Minibinder design against an archaeal ArsR-type helix-turn-helix protein

The target was an archaeal protein with an ArsR-type helix-turn-helix domain, and the binder was a 65-residue minibinder.

Target sequence: MEELNLLERHLKILKLLEREGSMGIMRISQITEIPPHRVRYSLRVLETEGMITATPEGAKIIGNLNEFYKNLKEKIEETSVRLEEIKKLLDSSK

Starting binder: MTPEQVAMVRIITRDYFGLQGQPSEAEALAFVVADAKKNFPDFDDEADVPIVRRLVAEKYAEINS

This is the structural model for those sequences.
């Protein structure tokens, strides 16, 4: 669940930057309501992965959004399959 | 502060100066102290803020040189 929360946070930030362009940590925090230290962490991770870069106006997307979205969709599908397996184990009474 | 905590503060400082969009030194100090407190539950203002101030000042000077 923590892994999905992190992916959701990254997605929210990327969608905002895709829509609005370059933006700094504090403005991202204000708009998304994500605490500033979590925004900083997510932007650092995204920068390390090559998805964003620093500019004088803040963070800007430079990476392949389609690849990021594809990987996220695959993670969502994998999680959905795993949850269904867990539900079957729970319903297995005997 | 331990060497690991100093390294973390340097990362937080770099991130803020790079990703905020050219903040003032005072804005950076306030942010980095607040962010460090989220990472170090035993953060001691009297002992640790002077260290953070020096690290922020070093990065600010580096960027503006």
């Amino acid at each position: 669940m923590e892994e999905l929360n992190l992916l959701e946070r990254h997605l929210k930030i990327l969608k905002l930057l895709e829509r609005e362009g370059s933006m700094g940590i504090m403005r991202i925090s204000q708009i998304t309501e994500i605490p500033p230290h979590r925004v900083r962490y997510s932007l650092r991770v995204l920068e390390t992965e090559g998805m964003i870069t620093a500019t004088p106006e803040g963070a800007k997307i430079i990476g392949n959004l389609n690849e990021f979205y594809k990987n996220l969709k695959e993670k969502i599908e994998e999680t959905s399959v795993r949850l269904e397996e867990i539900k079957k184990l729970l319903d297995s009474s005997k | 502060m331990t060497p690991e905590q100093v390294a973390m503060v340097r990362i937080i400082t770099r991130d803020y100066f790079g990703l905020q969009g050219q903040p003032s030194e005072a804005e950076a100090l306030a942010f980095v102290v607040a962010d460090a407190k989220k990472n170090f539950p035993d953060f001691d203002d009297e002992a640790d803020v002077p260290i953070v101030r020096r690290l922020v000042a070093e990065k600010y000077a580096e960027i503006n040189s």

The target's site included helical residues I25, M26, P36, H37, R40, L43, R44 and E47, strand residues I52, A54 and A59, and the loop from T55 to G58. All structures and binding effects below were model predictions, and experiments might tell a different story. Each step was made on, and compared with, the best design so far, called the parent sequence.

Step 1. D15->S, Y16->L and F31->Y were made together. In helix 1, D15 formed salt bridges with target R40 and R44, and Y16 grazed target I25 and M26. F31, in helix 2, lay against target I25, M26, P36 and R40. Predicted affinity decreased sharply, and the model could not place the binder reliably. Losing the salt bridges was a plausible cause, but the mutations could not be judged separately.

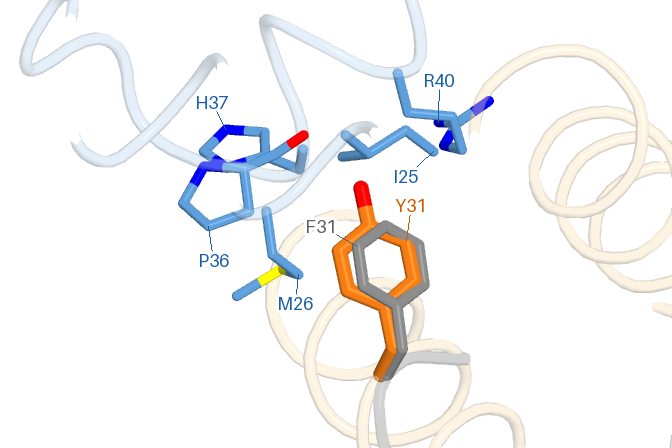
F31->Y overlaid on the parent's pose near target I25, M26, P36, H37 and R40, with the old side chain gray, the new one orange and target residues blue. Here and below, any dashes link polar atoms that lie close in one sampled model; a bond that most other predictions lack is treated as absent in the text.

Step 2. K38->E reversed the charge of a helix 2 residue resting against target H37. Predicted affinity increased, and the variant became the parent sequence. E38 kept the same contact without adding a salt bridge, so any benefit may have come from placing an acid near an arginine-rich surface.

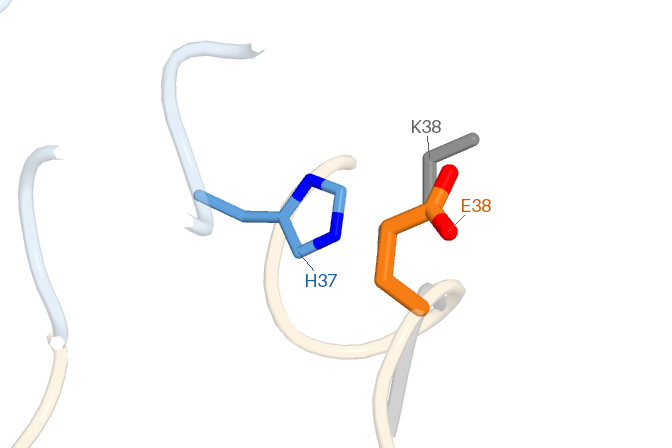
K38->E beside target H37.

Step 3. I12->Y, D15->W and G18->M enlarged residues along helix 1. I12 leaned on target R40, D15 paired with target R40 and R44, and G18 skimmed target A54 and T55. A large decrease in predicted affinity followed, with no dependable binding geometry. Crowding and the loss of the acid could both have contributed.

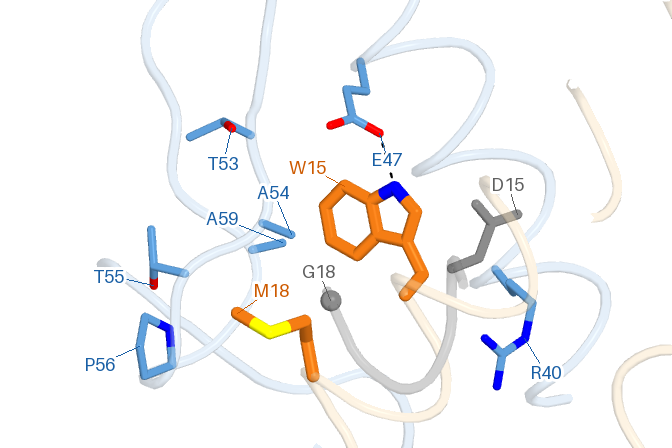
D15->W and G18->M with target R40, E47, T53 to P56 and A59.

Step 4. P3->E, D15->W and F31->A were combined. P3, early in helix 1, had no lasting target contact, whereas D15 held the target arginines and F31 covered the patch around target M26. Predicted affinity fell steeply, and the binder's position was uncertain. The variant had given up both salt bridges and a nonpolar ring, leaving the blame unresolved.

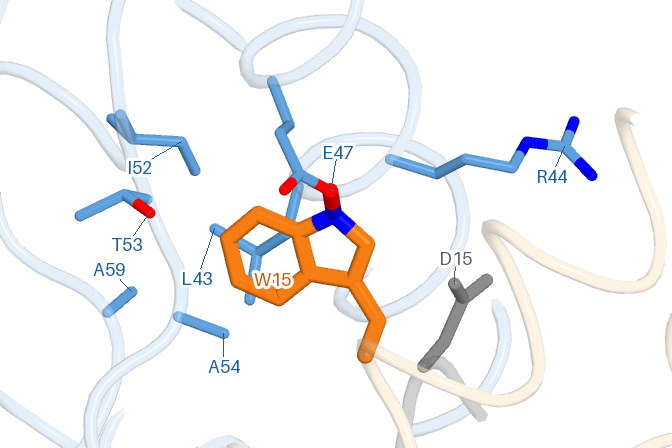
D15->W among target L43, R44, E47, I52, A54 and A59.

Step 5. Q22->F put an aromatic ring at a binder loop position that only brushed target P56. Predicted affinity decreased. F22 did settle against that proline, as aromatic rings often do, so the contacts did not explain the loss.

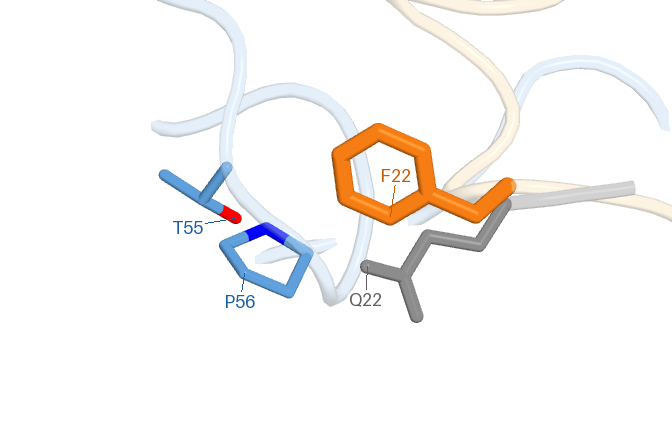
Q22->F next to target T55 and P56.

Step 6. I12->V shortened the helix 1 side chain lying against target R40. The result was a decrease in predicted affinity. V12 still touched that arginine and binder Y16 gained contact with target I25, but binder D35 no longer packed against target R40. The longer isoleucine may have helped seat the arginine between the binder's helices.

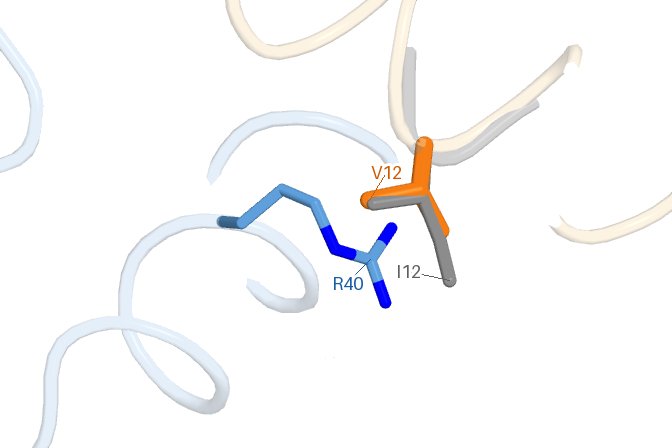
I12->V against target R40.

Step 7. F31->D exchanged the ring touching target I25, M26, P36 and R40 for a small acid. Predicted affinity went down. D31 reached only target M26, while binder Y16 gained contacts with target I25 and R40, and binder L19 formed a backbone hydrogen bond with target I25. The cost of a charge beside nonpolar methionine probably outweighed these gains.

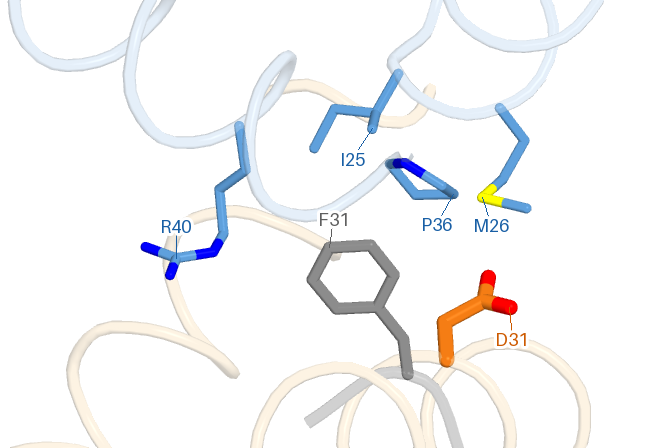
F31->D with target I25, M26, P36 and R40.

Step 8. L19->A trimmed the helix 1 leucine that sat among target I25, L43 and A54. This mutation alone caused a large decrease in predicted affinity and left no trustworthy model of the complex. Alanine was presumably too small to fill this hydrophobic pocket.

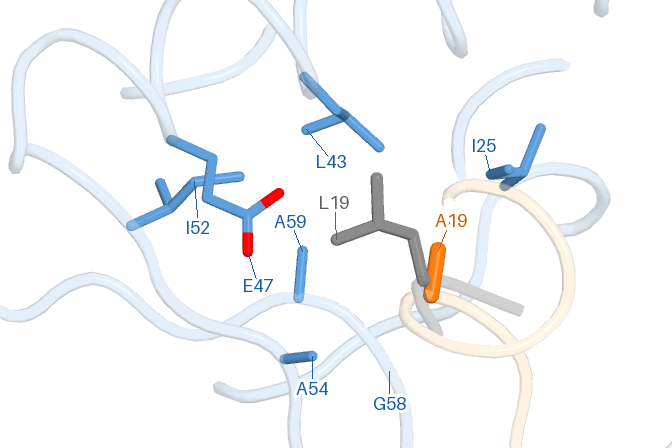
L19->A overlaid on the parent's pose near target I25, L43, I52, A54 and A59.

Step 9. F31->E placed a longer acid where the ring met target I25, M26, P36 and R40. Predicted affinity decreased greatly. E31 touched only target M26, and binder Y16 and L19 gained the same contacts as in step 7. Charge again seemed ill suited to this patch, though the contacts did not show why glutamate fared worse than aspartate.

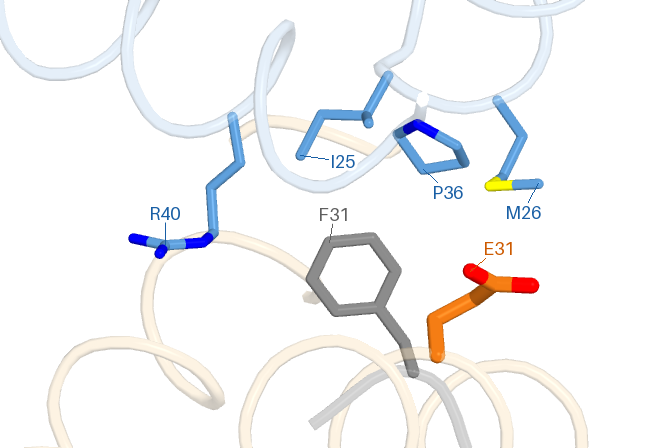
F31->E with target I25, M26, P36 and R40.

Step 10. D15->S, this time alone, replaced the aspartate paired with target R40 and R44. There was a steep decrease in predicted affinity. S15 still touched target R40 but formed no salt bridge and lost target R44 altogether. This pointed to the charge pairing as a major support of the interface, one that a small neutral side chain could not replace.

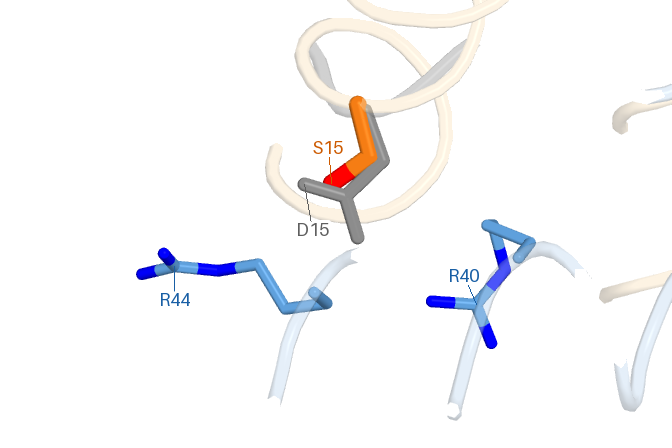
D15->S facing target R40 and R44.

Step 11. I12->V, R14->E and L19->E were introduced in helix 1. I12 touched target R40, R14 lay near the like charge of target R44, and L19 occupied the pocket of target I25, L43 and A54. Predicted affinity dropped heavily, and no reliable arrangement emerged. Burying glutamate in that pocket was a likely cause, although I12->V had also been unfavorable alone and the effect of R14->E remained unknown.

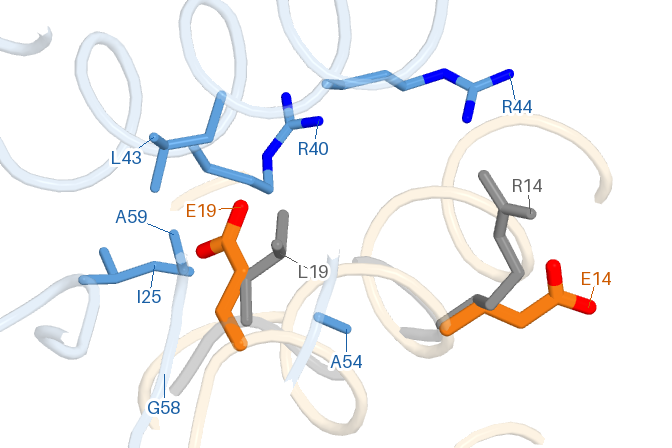
L19->E and R14->E overlaid on the parent's pose near target I25, R40, L43, R44 and A54.

Step 12. D15->H, F31->A and D35->G came together. D15 paired with target R40 and R44, and F31 covered the patch around target M26. D35, in helix 2, touched target H37 and formed a salt bridge with target R40. Predicted affinity decreased markedly, and the binder's placement was doubtful. Target R40 had lost its acidic partners, and glycine may also have loosened helix 2.

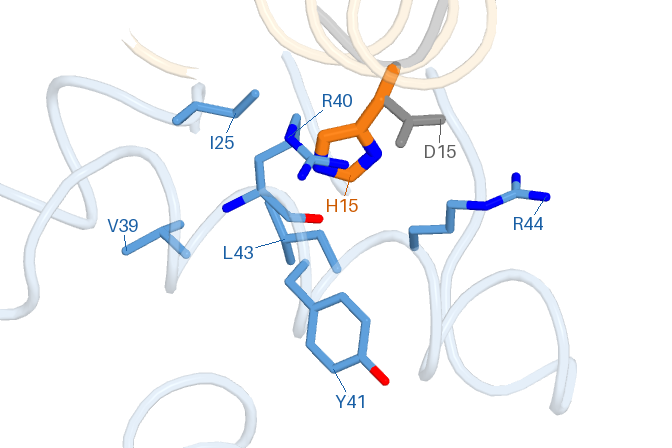
D15->H overlaid on the parent's pose near target I25, R40, Y41, L43 and R44.

Step 13. F31->L substituted a smaller hydrophobic side chain for the ring against target I25, M26, P36 and R40. Predicted affinity increased, and L31 was carried forward. It touched only target M26, while binder Y16 met target I25 and R40 and the binder L19 backbone bonded to target I25. The acids at position 31 had produced the same pattern, so leucine's advantage probably lay in making room while keeping a nonpolar surface against the methionine.

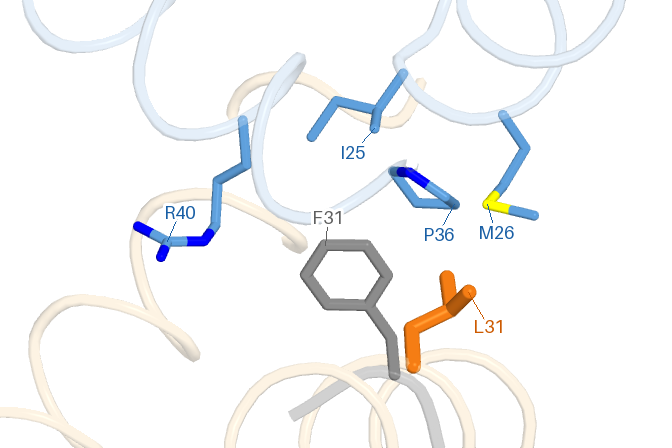
F31->L with target I25, M26, P36 and R40.

Step 14. E38->K restored the original lysine at the position touching target H37. Predicted affinity was essentially unchanged, and the parent sequence kept E38. K38 made the same contact, suggesting that the charge preference seen in step 2 was weak or depended on the rest of the binder.

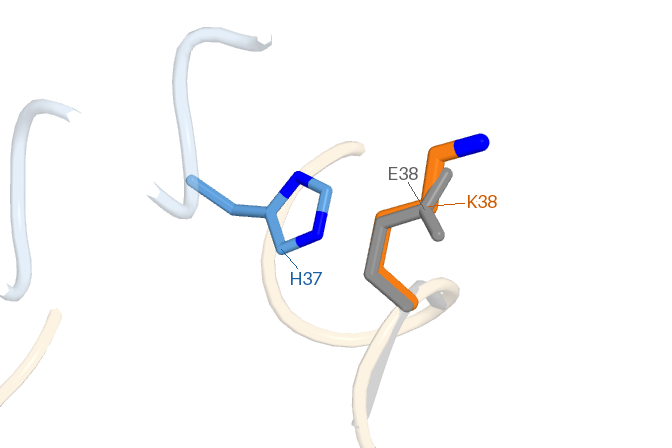
E38->K beside target H37.

Step 15. N39->W added a large ring at a helix 2 position that had only fleeting contact with target R40. Predicted affinity stayed about level, and the mutation was not kept. W39 lay against target H37, but this contact, probably at the rim of the interface, brought no evident benefit.

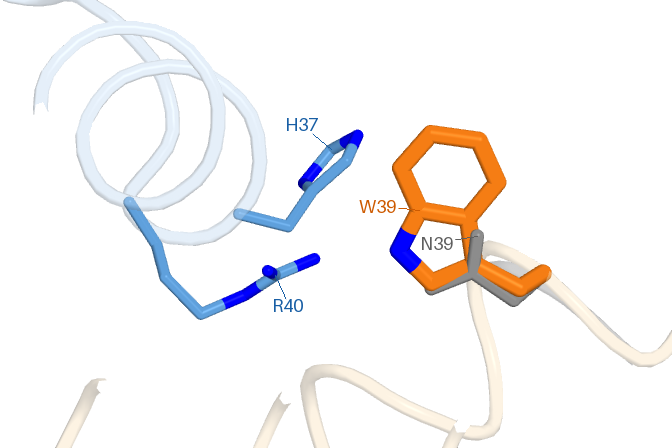
N39->W near target H37 and R40.

Step 16. D35->E lengthened the acid that touched target H37 and paired with target R40. Despite the conserved charge, predicted affinity decreased sharply. E35 retained those contacts, including the salt bridge, so they offered no explanation. The extra methylene might have strained the pairing or cost more flexibility on binding.

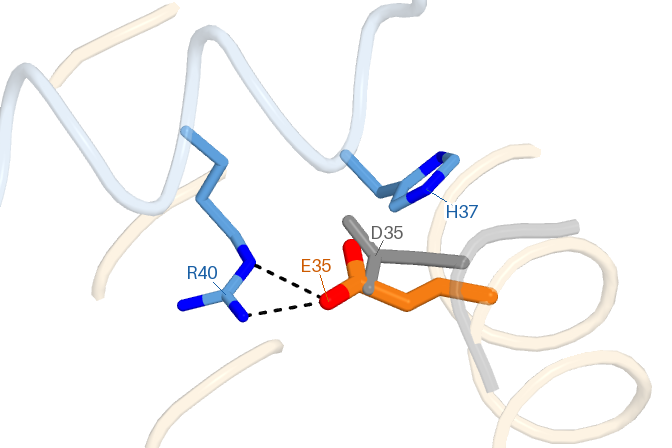
D35->E with target H37 and R40.

Step 17. L31->S replaced the leucine resting on target M26 with a small polar residue. A decrease in predicted affinity resulted. S31 scarcely reached the methionine, consistent with this position needing some nonpolar bulk.

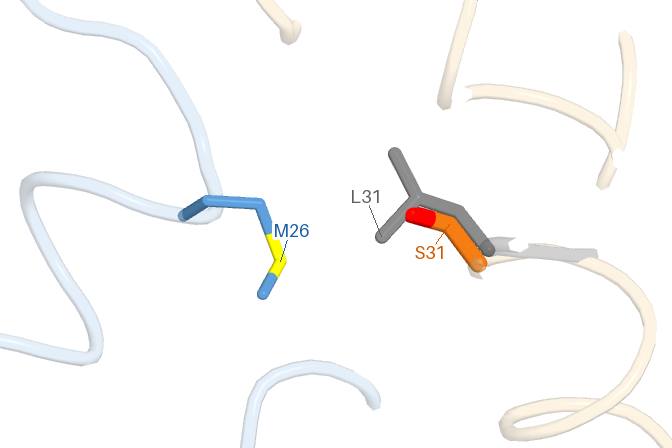
L31->S beside target M26.

Step 18. G18->A, L19->F and G21->F altered the end of helix 1 and the following loop. G18 skimmed target A54 and T55, and G21 brushed target P56, E57 and G58. L19 sat among target I25, L43, A54 and A59. Predicted affinity increased, and all three mutations were kept. F19 preserved the leucine's contacts and backbone hydrogen bond while extending to target E47 and I52. F21 lay against target E57, and A18 still made only light contact. Binder R14 gained a salt bridge with target E47, while binder Q22 lost contact with target P56. Fuller occupation of the pocket was a plausible reason, but no mutation could be credited individually.

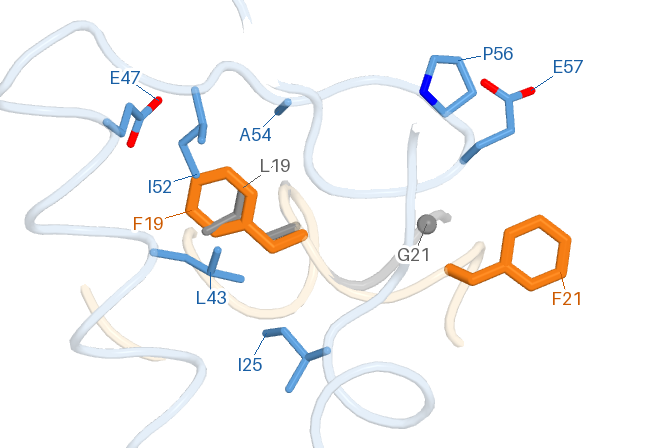
L19->F and G21->F with target I25, L43, E47, I52, A54, P56 and E57.

The step 18 design was the best overall, with a confidently modelled interface and a large increase in predicted affinity over the start. It carried G18->A, L19->F, G21->F, F31->L and K38->E.

Final binder: MTPEQVAMVRIITRDYFAFQFQPSEAEALALVVADAKENFPDFDDEADVPIVRRLVAEKYAEINS

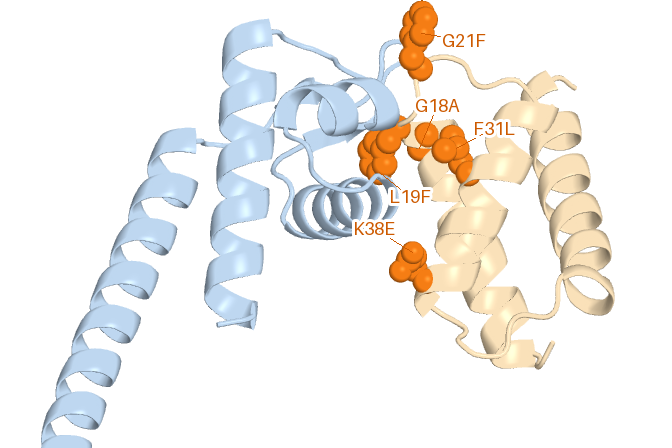
The final complex, with the target pale blue, the binder pale orange and side chains that differ from the start shown as orange spheres.

The predictions favored a binder that met the target's arginines with acids and filled the neighboring hydrophobic pocket. Binder D15 paired with target R40 and R44, and position 35 needed aspartate rather than glutamate beside target R40. Binder I12, preferred over valine, and Y16 flanked that arginine. Position 19 called for a large hydrophobic side chain, leucine or the final phenylalanine, against target I25, L43 and A54. At position 31, leucine suited target M26 best among the residues tried. Backbone hydrogen bonds from binder F19 to target I25, and bonds from binder Q20 to the backbone of target I25 and M26, completed the modelled core.

Binder positions 38 and 39 appeared more tolerant. The predictions argued against removing the acid at 15, shrinking 19 or, less certainly, charging it, and putting an acid or serine at 31. Extra aromatic contact was not enough in itself, since it gave no predicted gain at 39 and a loss at 22.